Minibinder substitutions against a Bacillaceae acyltransferase

The target is an acyltransferase from Bacillaceae, or possibly one domain of it. Its site lies mainly near the start of the chain, across a helix, strands and connecting loops.

Target sequence: MELQETIKNLTTDVTGKNNMLELPPSVKLHKVSLTINGTGNTIEIGEHTFLRNLFIEVKGNNNRIKIGNKCKVQGHLLSKGHKQTIKIGSKTTFQHNCYLLASENKNIVIGRDCMLSNSIDVRTTDAHSVIDAETGERKNMAKDVHIGHHVWISAGSLISKGAKVPDNCIIGGRSVVTKEFTEMNCTIAGAPAKIVKTGIDWDRKRL

Starting binder: MTKKERAKAKEAKKLQVIAAELQAAIDAIKASGEDLIGKYTERTLHTEEGGDLLFRPRLGQDPNADN

All structures and binding changes here are computed from modelled interfaces rather than measured. Each trial makes substitutions in the baseline, the best binder so far.

1. Before leucine in place of both Gln16 and Ala19 goes on the order sheet, does it hurt binding? Yes, predicted binding suffers. In the binder's helix, Leu16 gives up a hydrogen bond to the backbone of target Gln4 and finds no steady replacement. Leu19 meets the same target residues as alanine: Leu3, Gln4 and Ile7. Either the lost bond or crowding could be responsible.

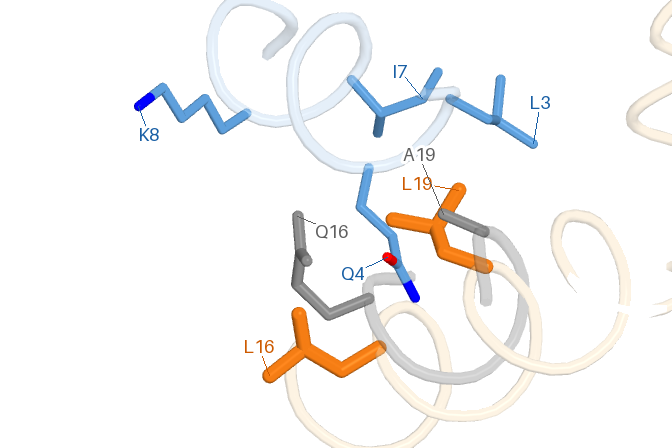
Leucine in place of Gln16 and Ala19, old side chains gray and new orange, with target Leu3, Gln4, Ile7 and Lys8 in blue. Each close-up shows one of several predicted models, with close polar atoms joined by dashes; the discussion ignores those that don't recur across predictions.

2. Is the binder improved by isoleucine in place of Leu53 and lysine in place of Gly60? The prediction says so, and this becomes the baseline. Strand position 53 still rests against target Val14, Asn19, Met20 and Leu21, while loop position 60 still only grazes target Glu47. Binder Gln61 gains a hydrogen bond to target Asn69, and binder Leu59 leaves target Pro25. Isoleucine's preference for strands may help, though neither substitution is tested alone.

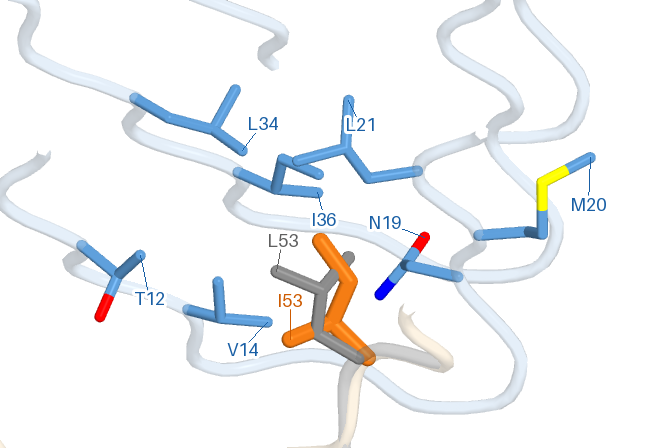
Isoleucine in place of Leu53, with target Val14, Asn19, Met20 and Leu21.

3. Could methionine in place of Gln16 and aspartate in place of Asn67 cost the binder some grip? No, the modelled grip stays about as before, and the baseline stands. Met16 trades a hydrogen bond for packing against target Gln4 and Lys8. At the binder's tail, Asp67 hydrogen-bonds to target Ser90 and touches Arg112, without evident net benefit.

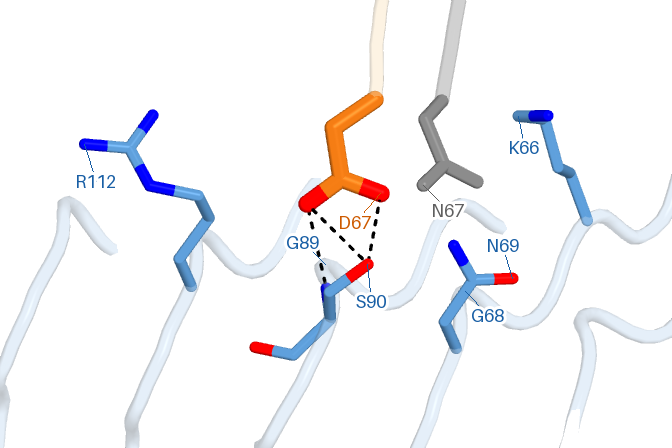
Aspartate in place of Asn67, with target Lys66, Ser90 and Arg112.

4. Serine in place of Glu11 and leucine in place of Gly51: keep or toss? Toss; predicted binding worsens greatly. Helix position 11 loses its hydrogen bond to target Thr12. Strand residue Leu51 reaches target Thr12, Val14, Asn19 and Met20, but the binder shifts and its Thr47 lets go of target Val14. A bulky side chain may not fit where glycine sits.

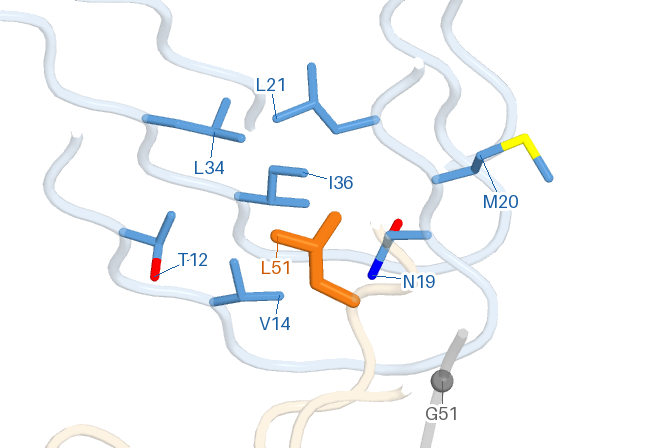
Leucine in place of Gly51, the old binder overlaid on the new pose, with target Thr12, Val14, Asn19 and Met20.

5. With glutamine in place of Phe55 and glutamate in place of Arg56, does the variant bind less or more avidly than the baseline? Far less avidly, by prediction, with no reliable placement on the target. Polar glutamine probably suits the phenylalanine's greasy target partners, Ile7, Leu10 and Leu21, poorly. Glutamate on this binder strand might also repel target Glu22.

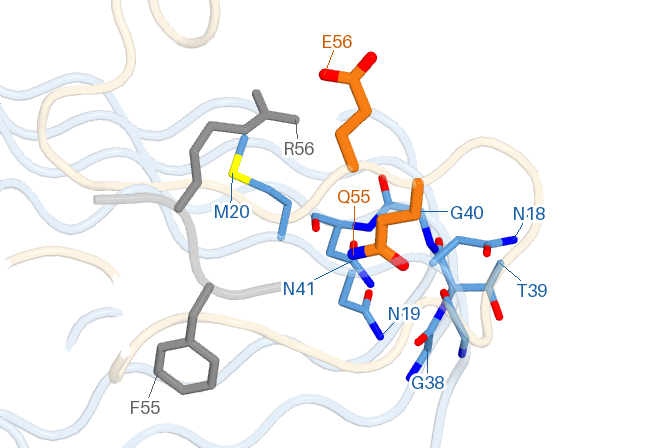
Glutamine in place of Phe55 and glutamate in place of Arg56, overlaid on the baseline pose, with target Lys17, Asn18, Asn19 and Met20.

6. Do arginines in place of Ile26 and Lys60 leave binding better or worse? Much worse, as modelled. Helix residue Arg26 leans on target Pro25, and Arg60 scarcely meets target Glu47. Binder Pro57 loses target Pro25, while binder Arg56 and Gln61 lose hydrogen bonds to target Leu23 and Asn69, respectively. Despite new contacts elsewhere, the strand's end may be dislodged.

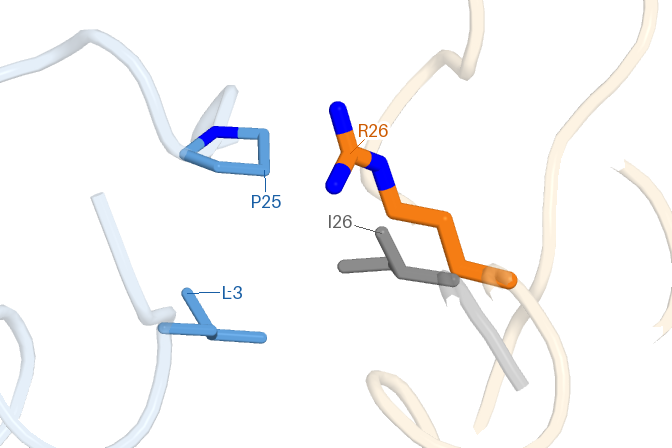
Arginine in place of Ile26, with target Leu3 and Pro25.

7. Before isoleucine in place of Phe55 and leucine in place of Arg58 are ordered, do they hurt binding? No, they are predicted to help, and both join the baseline. Ile55 only brushes target Leu21, giving up the ring's broader packing. Loop residue Leu58 stays against target Glu22 without arginine's salt bridge. These contacts do not explain the gain.

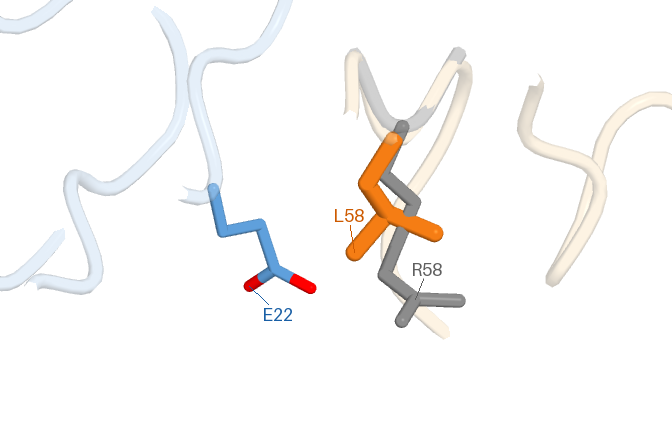
Leucine in place of Arg58, with target Glu22.

8. Is the binder improved by aspartate in place of Glu11 and alanine in place of Gln61? It appears not; predicted binding hardly changes, so neither is kept. The shorter side chains lose hydrogen bonds to target Thr12 and Asn69, but Ala61 retains its backbone bond to target Glu47. A new salt bridge from binder Lys4 to target Asp13 may compensate.

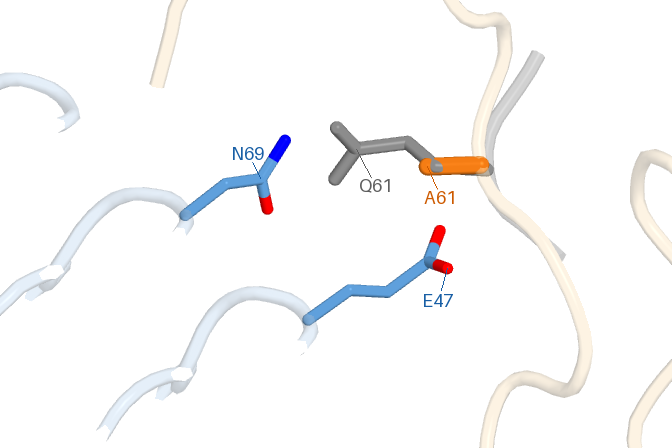
Alanine in place of Gln61, with target Glu47 and Asn69.

9. Could serines in place of Ala20 and Ile53 cost the binder some grip? Yes, the modelled grip loosens sharply, and no dependable complex emerges. In the baseline, helix residue Ala20 touches target Gln4, and Ile53 covers the largely hydrophobic patch around target Val14 and Leu21. Small, polar serine plausibly leaves that patch unfilled, though either substitution could contribute.

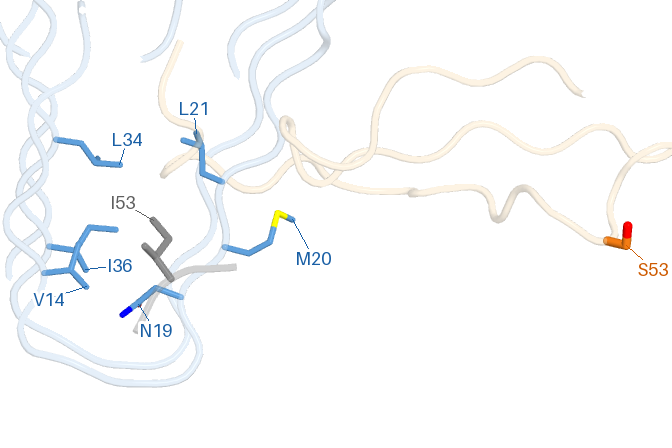
Serine in place of Ile53, overlaid on the baseline pose, with target Val14, Asn19, Met20 and Leu21.

10. Alanine in place of Glu49 and lysine in place of Gln61: keep or toss? Either; predicted binding is about level, and the baseline stays. Loop residue Ala49 removes a negative charge near target Asp13. Lys61 loses the hydrogen bond to target Asn69 and brings positive charge near target Lys66, perhaps exchanging one repulsion for another.

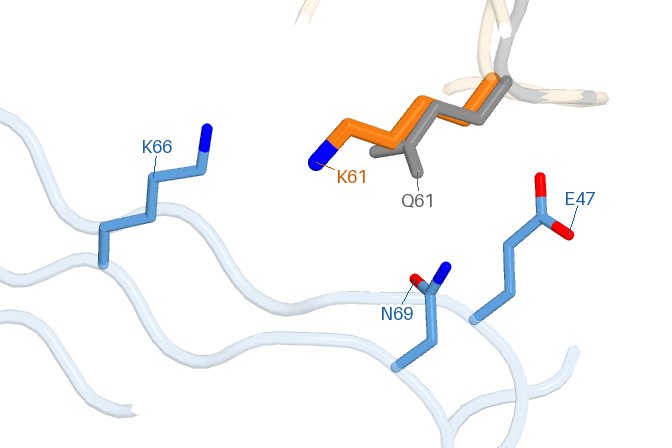
Lysine in place of Gln61, with target Glu47, Lys66 and Asn69.

11. Does a variant with glutamate in place of Gly51 and serine in place of Leu54 bind less or more avidly? Much less avidly in the model, which cannot place it with confidence. Baseline Leu54 pairs its backbone with target Asn19 and Leu21 and lies against Met20. Serine may weaken that packing, while glutamate, like leucine earlier, may crowd position 51.

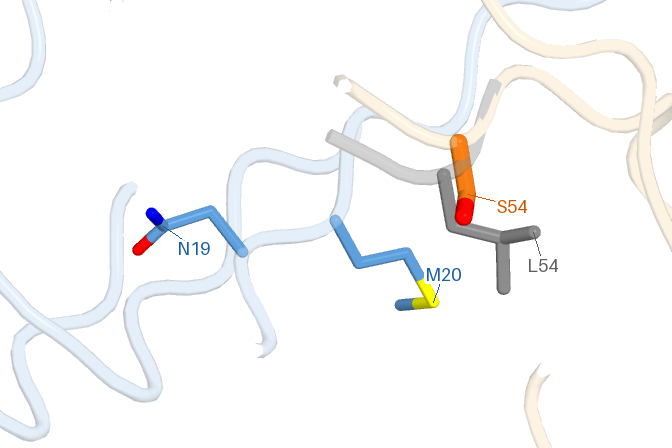
Serine in place of Leu54, with target Asn19 and Met20.

12. Do lysine in place of Ala20 and glutamate in place of Asp52 leave binding better or worse? Neither; computed binding looks about equal, and the baseline holds. Lys20 only skims target Gln4. Strand residue Glu52 loses a hydrogen bond to target Asn18 but keeps its backbone bonds to target Gly16 and Asn19, which may matter more.

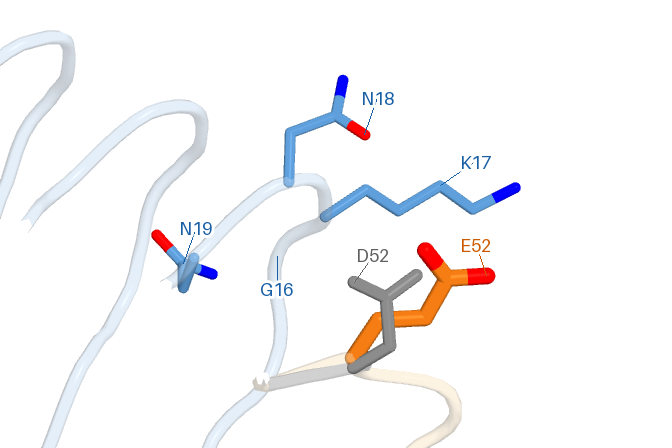
Glutamate in place of Asp52, with target Gly16, Lys17, Asn18 and Asn19.

13. Before methionines in place of Thr47 and Ile53 go on order, do they hurt binding? Yes, predicted binding suffers badly, leaving the binder's position uncertain. Baseline Thr47 touches target Val14 and hydrogen-bonds to its backbone, which methionine's side chain cannot do in the same way. Flexible Met53, although hydrophobic, may also fit its patch less well than leucine or isoleucine.

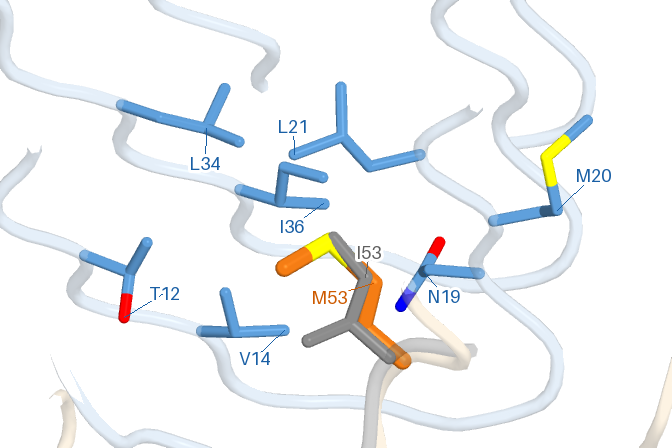
Methionine in place of Ile53, with target Val14, Asn19, Met20 and Leu21.

14. Is the binder improved by glutamate in place of Lys3 and methionine in place of Gln16? Apparently not; modelled binding is essentially unchanged, and neither is carried forward. Helix position 3 has no lasting target contact either way. Met16 again exchanges its hydrogen bond for packing, here against target Gln4, Ile7 and Lys8, in what seems an even trade.

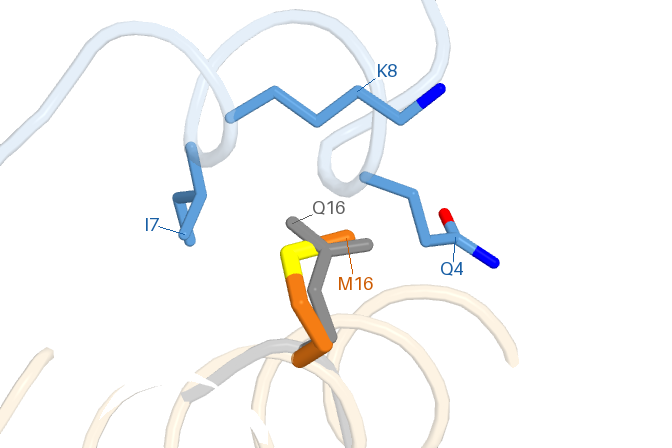
Methionine in place of Gln16, with target Gln4, Ile7 and Lys8.

15. Could isoleucine in place of Gly50 and lysine in place of Arg56 cost some grip? Yes, the predicted grip loosens greatly, with no trustworthy bound arrangement. Both baseline residues bond through their backbones, Gly50 to target Lys17 and Arg56 to target Leu21 and Leu23. Isoleucine may forbid a backbone shape that glycine allows, but lysine cannot be cleared merely because it conserves charge.

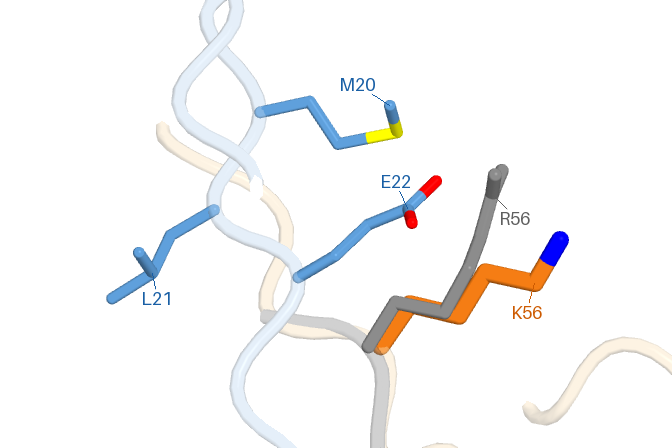
Lysine in place of Arg56, with target Met20, Leu21 and Glu22.

16. Histidine in place of Asp52 and phenylalanine in place of Leu58: keep or toss? Toss; computed binding worsens. His52 loses the backbone bond to target Asn19, while Phe58 remains against target Glu22. Binder Gly50 and Gln61 also lose hydrogen bonds to target Lys17 and Asn69. These losses may outweigh a new salt bridge between binder Arg56 and target Glu22.

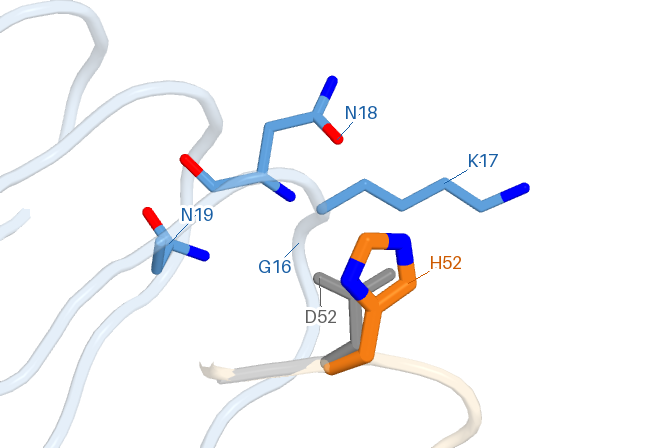
Histidine in place of Asp52, with target Gly16, Lys17, Asn18 and Asn19.

17. With leucine in place of Lys8 and histidine in place of Leu45, is the target bound less or more avidly? Far less avidly, according to a prediction that yields no convincing complex. Leucine's side chain cannot reproduce the hydrogen bond from helix residue Lys8 to the backbone of target Thr12. Strand residue Leu45 hardly reaches that threonine, so replacing it may instead disturb the binder's fold.

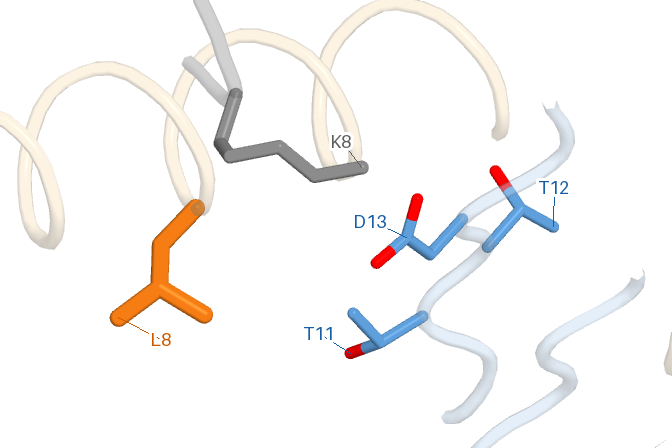
Leucine in place of Lys8, overlaid on the baseline pose, with target Thr11, Thr12 and Asp13.

18. Do tryptophan in place of Ile55 and asparagine in place of Leu58 leave binding better or worse? Far worse, by prediction, and the binding geometry is unresolved. Tryptophan may be too large for a space beside target Leu21 that accepts phenylalanine or isoleucine. Asparagine may also pack against target Glu22 less well than leucine or arginine.

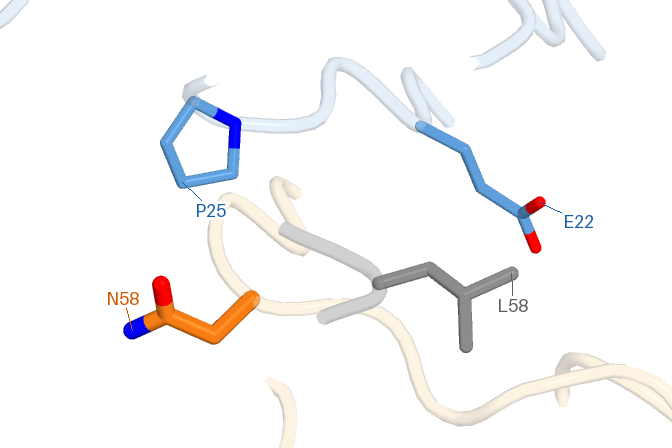
Asparagine in place of Leu58, with target Glu22 and Pro25.

The best design overall comes from trial 7 and is predicted to bind far better than the start. It carries isoleucine in place of both Leu53 and Phe55, leucine in place of Arg58 and lysine in place of Gly60.

Final binder: MTKKERAKAKEAKKLQVIAAELQAAIDAIKASGEDLIGKYTERTLHTEEGGDILIRPLLKQDPNADN

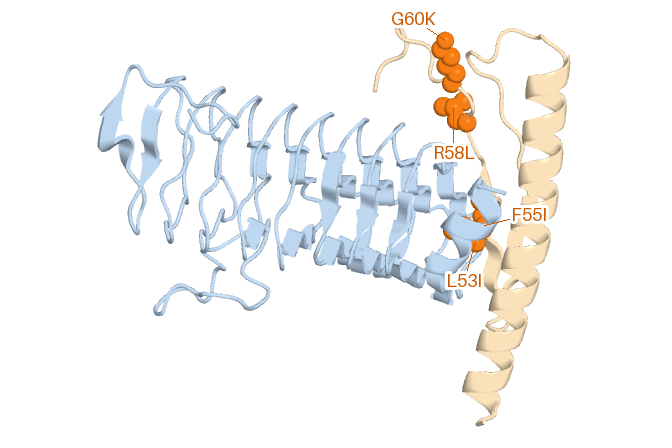
The final complex, target pale blue and binder pale orange, with side chains that differ from the start as orange spheres.

The predictions favor a binder strand whose backbone, at positions 52, 54 and 56, pairs with target Gly16, Asn19, Leu21 and Leu23. Along it and just beyond, they favor glycine at 50 and 51, an acidic residue at 52, isoleucine at 53 and 55, leucine at 54 and 58, and arginine at 56. The binder's helix covers target Leu3, Gln4 and Ile7 with Leu15, small Ala19, Leu22 and Gln23, while binder Lys8 and Thr47 supply hydrogen bonds to the target's backbone.

Binder positions 3, 49, 61 and 67 appear more forgiving, as does methionine at 16. The predictions argue against bulk at 50 or 51, serine or methionine at 53, polar residues at 54 or 55, tryptophan at 55 and changes that disturb the strand pairing. Because all substitutions come in pairs, each single-position preference remains an inference.